# Fitting an antibody Fv to a Chlorella Barwin domain

This site mixes nonpolar side chains, which favor burial, with polar groups, which need new hydrogen-bond partners when water is displaced. How can one antibody surface satisfy both? The target is a Barwin domain-containing protein from the Chlorella clade.

Target: MSASADSASPSPPSTPSVGAFASSSSSNNDGKCLNGSEATLVQYLGPVRSTYHFYHPDYNVSTVYCADSFAGKARSWDLEFPWVAYCAPFLGGMTQDKCGKLLRITNASGGMRLIVRVVDSCGNNGMDLDQQSAFNPLDTEGSGYLQGYINLTLELVEC

Starting Fv: VH: QVQLVQSGAEVKKPGASVKVSCKASGYTKTFLPSHWVRQAPGQRPEWMGWIIPAFGNTKYSQKFQDRVNLTRDTSASTVFMELINLRFEDTAIYYCIRLDGGGPWGQGTLVTVSS VL: EIVLTQSPLSLPVTLGQPASISCRSSQDLQNGDGDNFLNWFQQRPGQSPRRLIYKASNRDSGVPDRFSGSGSGTDFTLRISRVEAEDIGVYYCMQDITGRLTFGQGTRLEIK

Folding the sequences together gives this model.
């Protein structure tokens, strides 16, 4: 089906030939800001390899690299977007002035996009995405956790 | 802690649809998935899908993808599960679940499909 | 699909004695960071499930310390060091490594 399906369709998930509820998560992953507004592109950065980290249930926000950037801010700021640890070489690497910045990331294979907030540093010259809120949604084939990474393109954006 | 409060029990006829709501209170991490499972009498819970309330992203189990639709309200504090073309075997308790904030489950919504 | 198999399915125990429940996964639940994406839930009669353990061995807040989880990869164990009457119910393991959830068959714990 995927090889011969949707000969009239421009993208694979957009033209199901079956019932009204033909499902795909790709139609909702548009890389927009909260409330659906468009992000402003600041700078295209380039390709990056992302691994994962588990921030989810009990990670102490005071232990991340950007912990001081959370001090004195409303807690909703650090809860609005999925978290990423940043250590890519773009923008002069990870420094405190990167804390809180928004990155639009695009899955190399399918055009799925998310916006994530920089909260932490890492050591792999790329990124660590929170596994449940960012890595798994972008890993549309489900094989990335065994491989240990996914390939993404990276943009600095503002909302 | 996070509490998940679901809408009340429903009785439906075969072929109808049902829409169950789940409101999170005391919790603001809307970028994390909200899951839906159901539990038929005497059976293990069965995953139906997830939605990320902040962005509307969804993923569905293959079994339910033709008949389930997950949505959210504009505040992202409430998510909804709609199941269409109901059958007798859809009789179950439907739960919303978060895996953060202590792993809470909603109180459950009994959907009974009977003629 | 990741299949979880629990044993035993029925577990009669004497009050005050230990109990152990096994969960085996058809696929490795350990990610590249070494985290094991296996959870344990307790479902008391007539109630919704309550999470006891996440990431194989981490006890949720408010869960008594007589509950412990262990294991890695494909083999996991929930242990109750001293069973109490309130522990009656069905126990499920659940995996969340890819974001799709699957549950074990459940283990019914009863006082004999």

All structures and binding outcomes here are computer predictions, not measurements. Binder residues carry HC (heavy chain) or LC (light chain), numbered sequentially along each chain; unprefixed residues are the target's. Each mutant is made from the best design so far and compared with it.

## HC K29→Y and LC G32→L

Problem: If you try HC K29→Y with LC G32→L, what predicted outcome for binding do you anticipate?

Solution: An improvement, and both are kept. In CDR-H1, the tyrosine retains lysine's contact with L79 and adds P57. In CDR-L1, the leucine keeps the backbone hydrogen bond to Y52 and adds packing against Y52 and G148. Extra nonpolar burial may help, but the pose shifts and neither substitution is tested alone.

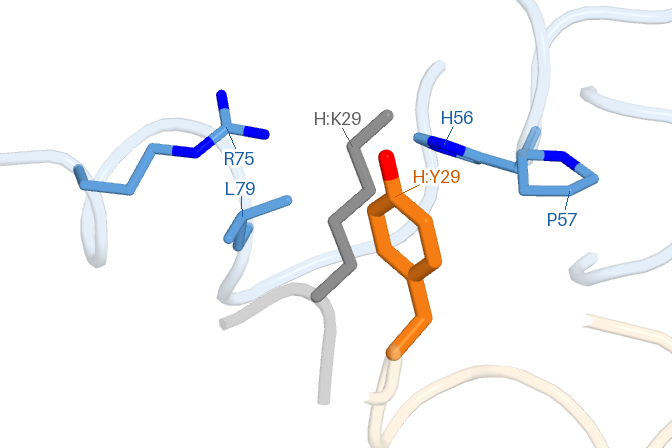
HC K29→Y near P57 and L79, with the old side chain gray, the new one orange and target residues blue. In every panel, a dashed line is a polar contact in that particular model; only those that persist from model to model count as bonds in the text.

## HC I52→T

Problem: Good or bad for predicted binding: HC I52→T?

Solution: Bad. This CDR-H2 isoleucine rests against P137 on a target helix. Threonine makes no steady contact, and the pose moves. Being smaller and more polar, it probably covers the proline ring poorly.

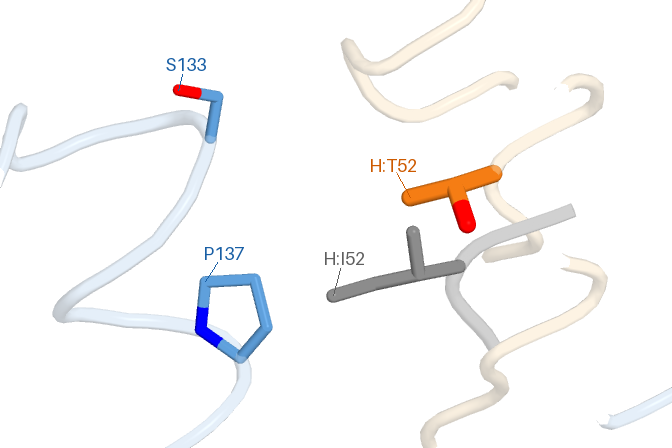
HC I52→T beside S133 and P137.

## HC Y29→N

Problem: Is HC Y29→N predicted to bind better or worse than the best design so far?

Solution: Far worse. The tyrosine lies against P57 and L79, whereas the mutant has no reliable docked structure. A short amide likely lacks the nonpolar surface that tyrosine, or even lysine's long stem, offers L79.

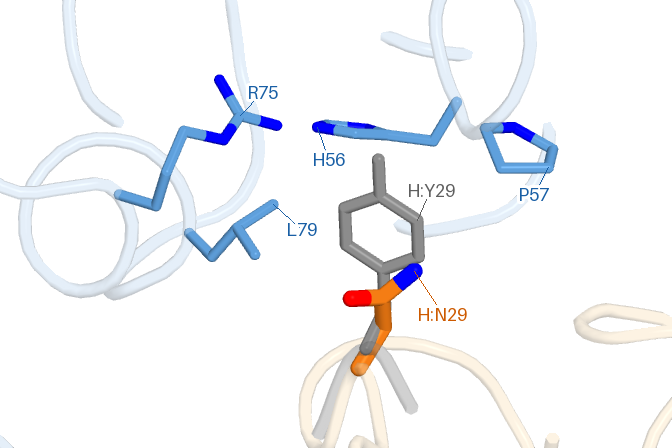
HC Y29→N near P57 and L79.

## LC N31→Q

Problem: Does LC N31→Q show enhanced predicted affinity?

Solution: No, greatly diminished. This CDR-L1 asparagine sits against Y52 and hydrogen-bonds to Q131. With glutamine, the complex cannot be modelled confidently. The amide is the same but one carbon farther out, suggesting that exact reach matters.

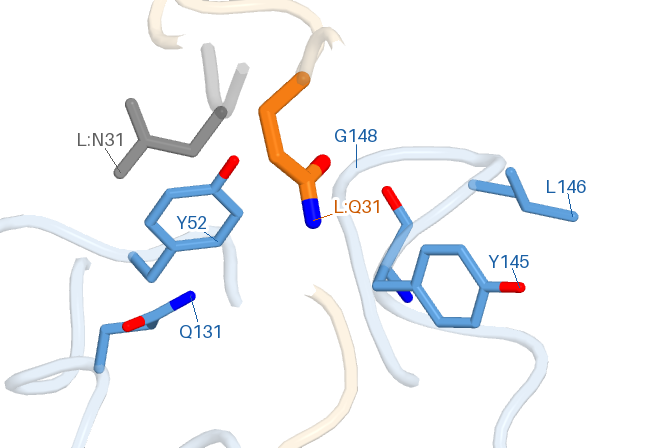
LC N31→Q near Y52 and Q131.

## HC F31→W and LC N31→R

Problem: Say we introduce HC F31→W and LC N31→R. Predicted gain, loss, or no real change?

Solution: A large loss. HC F31 nestles among H56, L79, E80, F81, P82 and S133, while LC N31 bonds to Q131. No dependable binding arrangement emerges for the mutant. Both replacements are larger, and either could crowd its site.

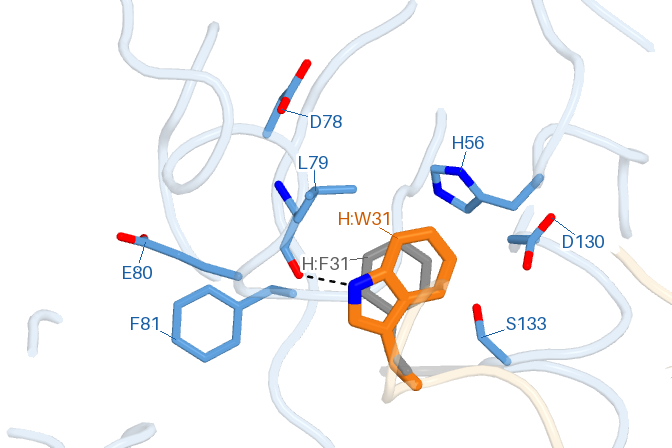
HC F31→W among H56, L79, E80, F81 and S133.

## LC L32→S and LC Y54→W

Problem: Is the mutant with LC L32→S and LC Y54→W expected to bind less or more avidly?

Solution: Much less avidly. The leucine contacts Y52 and G148, and the framework tyrosine only grazes D58. The mutant's placement is uncertain. Serine may give up useful packing, or tryptophan may be too bulky.

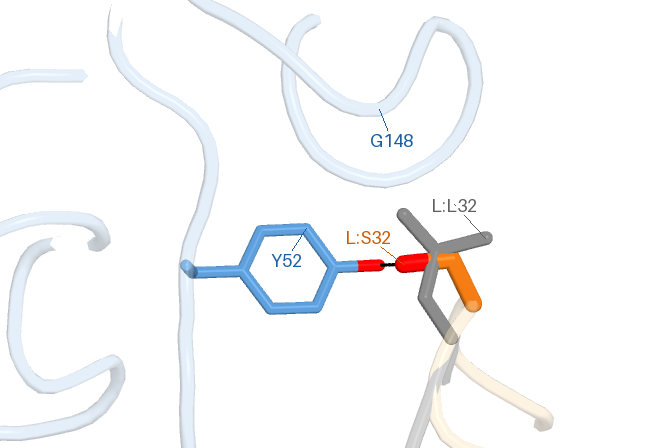
LC L32→S beside Y52 and G148.

## HC L32→N and LC Q27→Y

Problem: What do you expect the prediction to be for HC L32→N with LC Q27→Y?

Solution: A steep decline. The CDR-H1 leucine packs against H56, Q132 and S133, and the CDR-L1 glutamine hydrogen-bonds to Y145. The mutant fails to dock convincingly, perhaps because nonpolar packing and a well-placed amide are disturbed together.

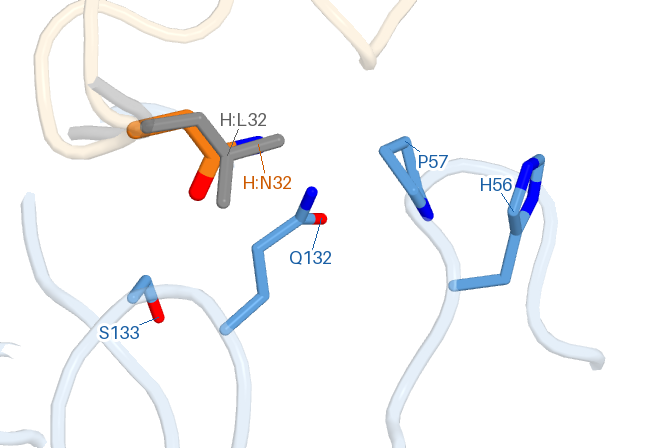
HC L32→N near H56, Q132 and S133.

## HC G56→T, LC L32→W and LC F37→N

Problem: Good or bad for modelled binding: HC G56→T, LC L32→W and LC F37→N?

Solution: Very bad. LC W32 keeps leucine's contacts and adds Q147, but LC N37 loses phenylalanine's packing on F54 and only brushes Q131. HC T56, in CDR-H2, drops glycine's faint contact with S27. As the pose shifts, HC P33 gains packing on Q132, while HC N57 leaves M112 and LC D33 loses its hydrogen bond to H53. The losses plausibly outweigh the gains.

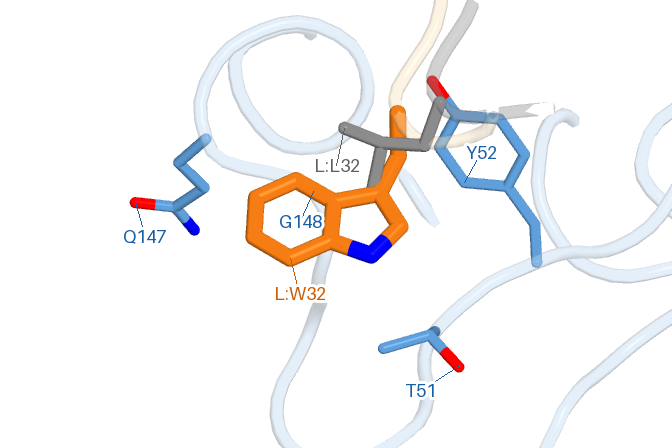
LC L32→W beside Y52, Q147 and G148.

## HC N57→K, HC K59→S and LC F37→T

Problem: Do HC N57→K, HC K59→S and LC F37→T make predicted binding better or worse?

Solution: Far worse. In CDR-H2, HC N57 contacts M112 and HC K59 hydrogen-bonds to the T140 backbone; in CDR-L1, LC F37 covers F54 and Q131. No trustworthy pose remains. Losing the aromatic ring again is one possible cause among three.

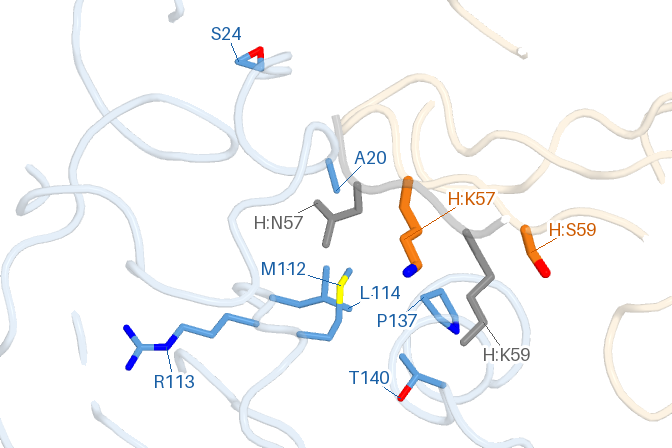
HC N57→K and HC K59→S near M112, R113 and T140.

## HC F31→Y, HC I52→R and LC F37→L

Problem: Do HC F31→Y, HC I52→R and LC F37→L enhance computed affinity?

Solution: No, it is diminished. HC Y31 keeps phenylalanine's contacts and adds a hydrogen bond to H56. HC R52 trades packing on P137 for glancing contacts, and LC L37 holds F54 but loses Q131. The pose moves, separating HC Y27 from L79, HC F55 from F81 and HC N57 from M112. One new bond apparently cannot repay so much packing.

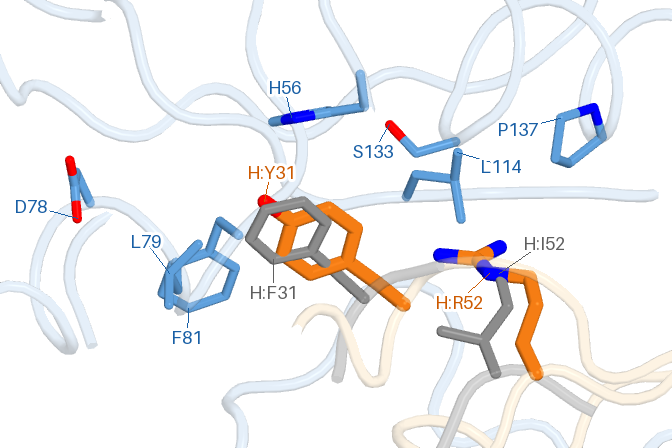
HC F31→Y and HC I52→R near H56, F81, S133 and P137.

## HC P33→L, HC L99→Q and LC L32→K

Problem: Say we combine HC P33→L, HC L99→Q and LC L32→K. Predicted gain, loss, or no real change?

Solution: A large gain, and all three are kept. In CDR-H3, HC Q99 packs against Q132, where leucine has no steady contact. In CDR-H1, HC L33 lightly touches P137 as well as Q132. LC K32 gives up G148 but keeps both Y52 contacts and adds a hydrogen bond to that residue's backbone. The pose shifts, parting HC L32 from H56 and HC D100 from P57. Better polar pairing may contribute, though no single substitution can be credited.

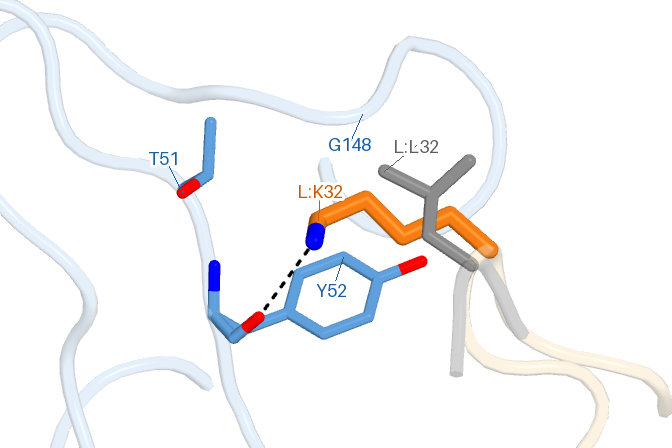
LC L32→K beside T51, Y52 and G148.

## HC K59→I

Problem: Is HC K59→I predicted to bind less or more avidly?

Solution: About equally avidly, so it is not kept. The lysine now only skims T140, while isoleucine packs against T140 and M112. The added contact does not explain the unchanged outcome.

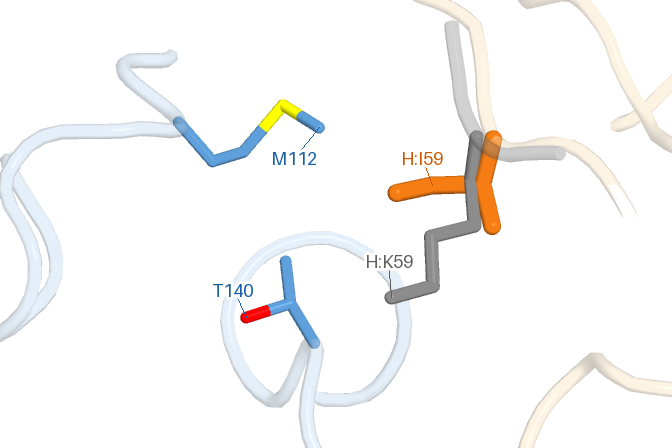
HC K59→I near M112 and T140.

## LC G99→A

Problem: If you try LC G99→A, what predicted outcome do you anticipate?

Solution: An improvement, and it is kept. This CDR-L3 glycine scarcely reaches N136, whereas alanine packs against it; LC I2 also gains contact with Y145. The methyl group may fill a small gap or steady the loop.

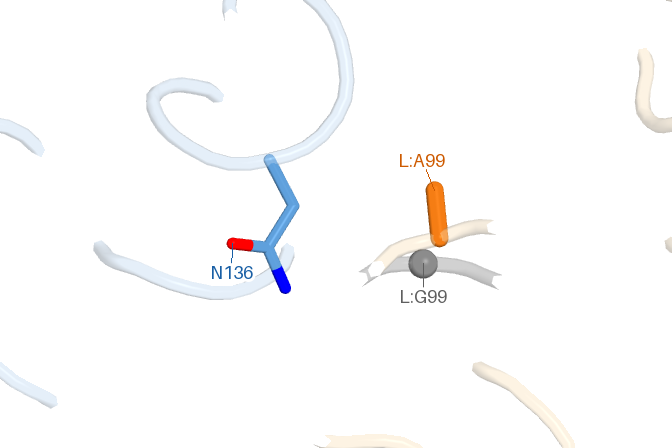
LC G99→A beside N136.

## HC Y27→W, HC Y29→F and LC D28→Y

Problem: Good or bad for predicted binding: HC Y27→W, HC Y29→F and LC D28→Y?

Solution: Neither, and they are not kept. Both CDR-H1 rings still meet L79, and HC F29 adds Y59. LC Y28 retains aspartate's hydrogen bond to Y145, made through the binder's backbone, and LC D33 gains one to H53. The essential chemistry seems preserved.

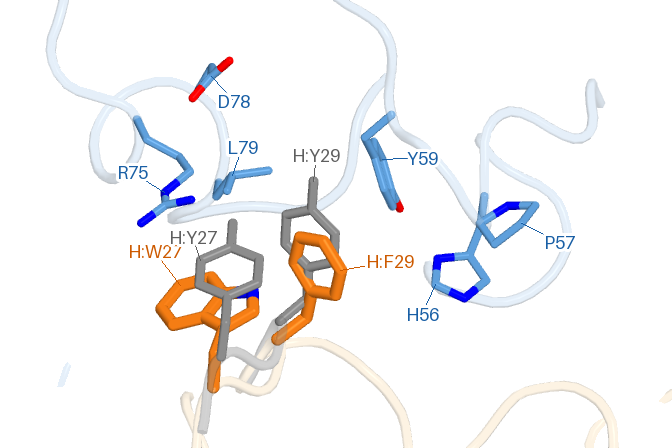
HC Y27→W and HC Y29→F near Y59 and L79.

## HC Y27→D, HC N57→K and LC A99→R

Problem: With HC Y27→D, HC N57→K and LC A99→R, is binding expected to be better or worse?

Solution: Far worse. HC Y27 contacts L79 and LC A99 contacts N136. HC N57 fits against N29, M112 and L114 and hydrogen-bonds to the R113 backbone. The mutant has no credible pose. Each substitution puts a charge into a packed spot, which may be costly to bury.

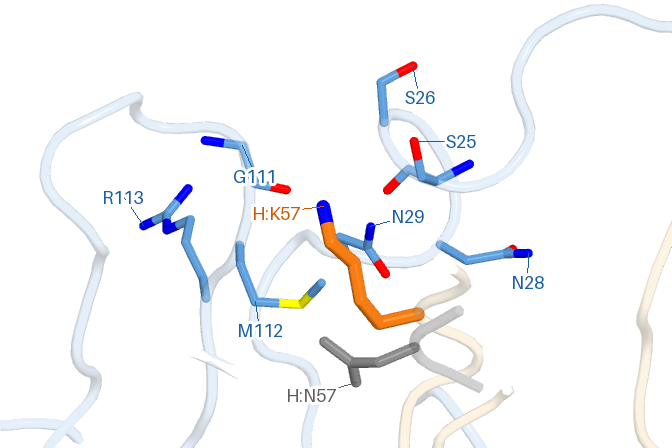
HC N57→K near N29, M112 and R113, with the mutant laid onto the earlier design's pose.

## What the target wants

The best design overall carries HC K29→Y, HC P33→L, HC L99→Q, LC G32→K and LC G99→A. It is predicted to bind far better than the start, with a confidently modelled interface.

Final Fv: VH: QVQLVQSGAEVKKPGASVKVSCKASGYTYTFLLSHWVRQAPGQRPEWMGWIIPAFGNTKYSQKFQDRVNLTRDTSASTVFMELINLRFEDTAIYYCIRQDGGGPWGQGTLVTVSS VL: EIVLTQSPLSLPVTLGQPASISCRSSQDLQNKDGDNFLNWFQQRPGQSPRRLIYKASNRDSGVPDRFSGSGSGTDFTLRISRVEAEDIGVYYCMQDITARLTFGQGTRLEIK

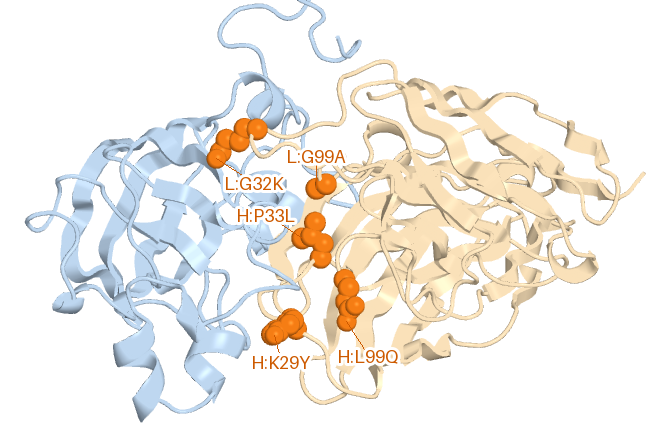
The final complex, with the target pale blue, the binder pale orange and side chains changed from the start as orange spheres.

The predictions favor aromatic rings over the L79–P82 patch, supplied by HC Y27, HC Y29, HC F31 and HC F55, with some freedom of ring type at HC 27 and HC 29. They also favor nonpolar cover for P137, which HC L33 and HC W50 provide in the final model, and retaining HC I52.

Polar contacts appear to need the right reach: LC N31 to Q131, LC K32 to Y52, LC Q27 to Y145 and HC N57 to the R113 backbone. A small alanine at LC 99 suits N136.

The predictions argue against shrinking HC 29 or HC 52 to small polar residues and against lengthening LC N31. Replacing LC F37, which covers F54, or putting lysine at HC 57 also looks unfavorable, although both are tested only alongside other substitutions.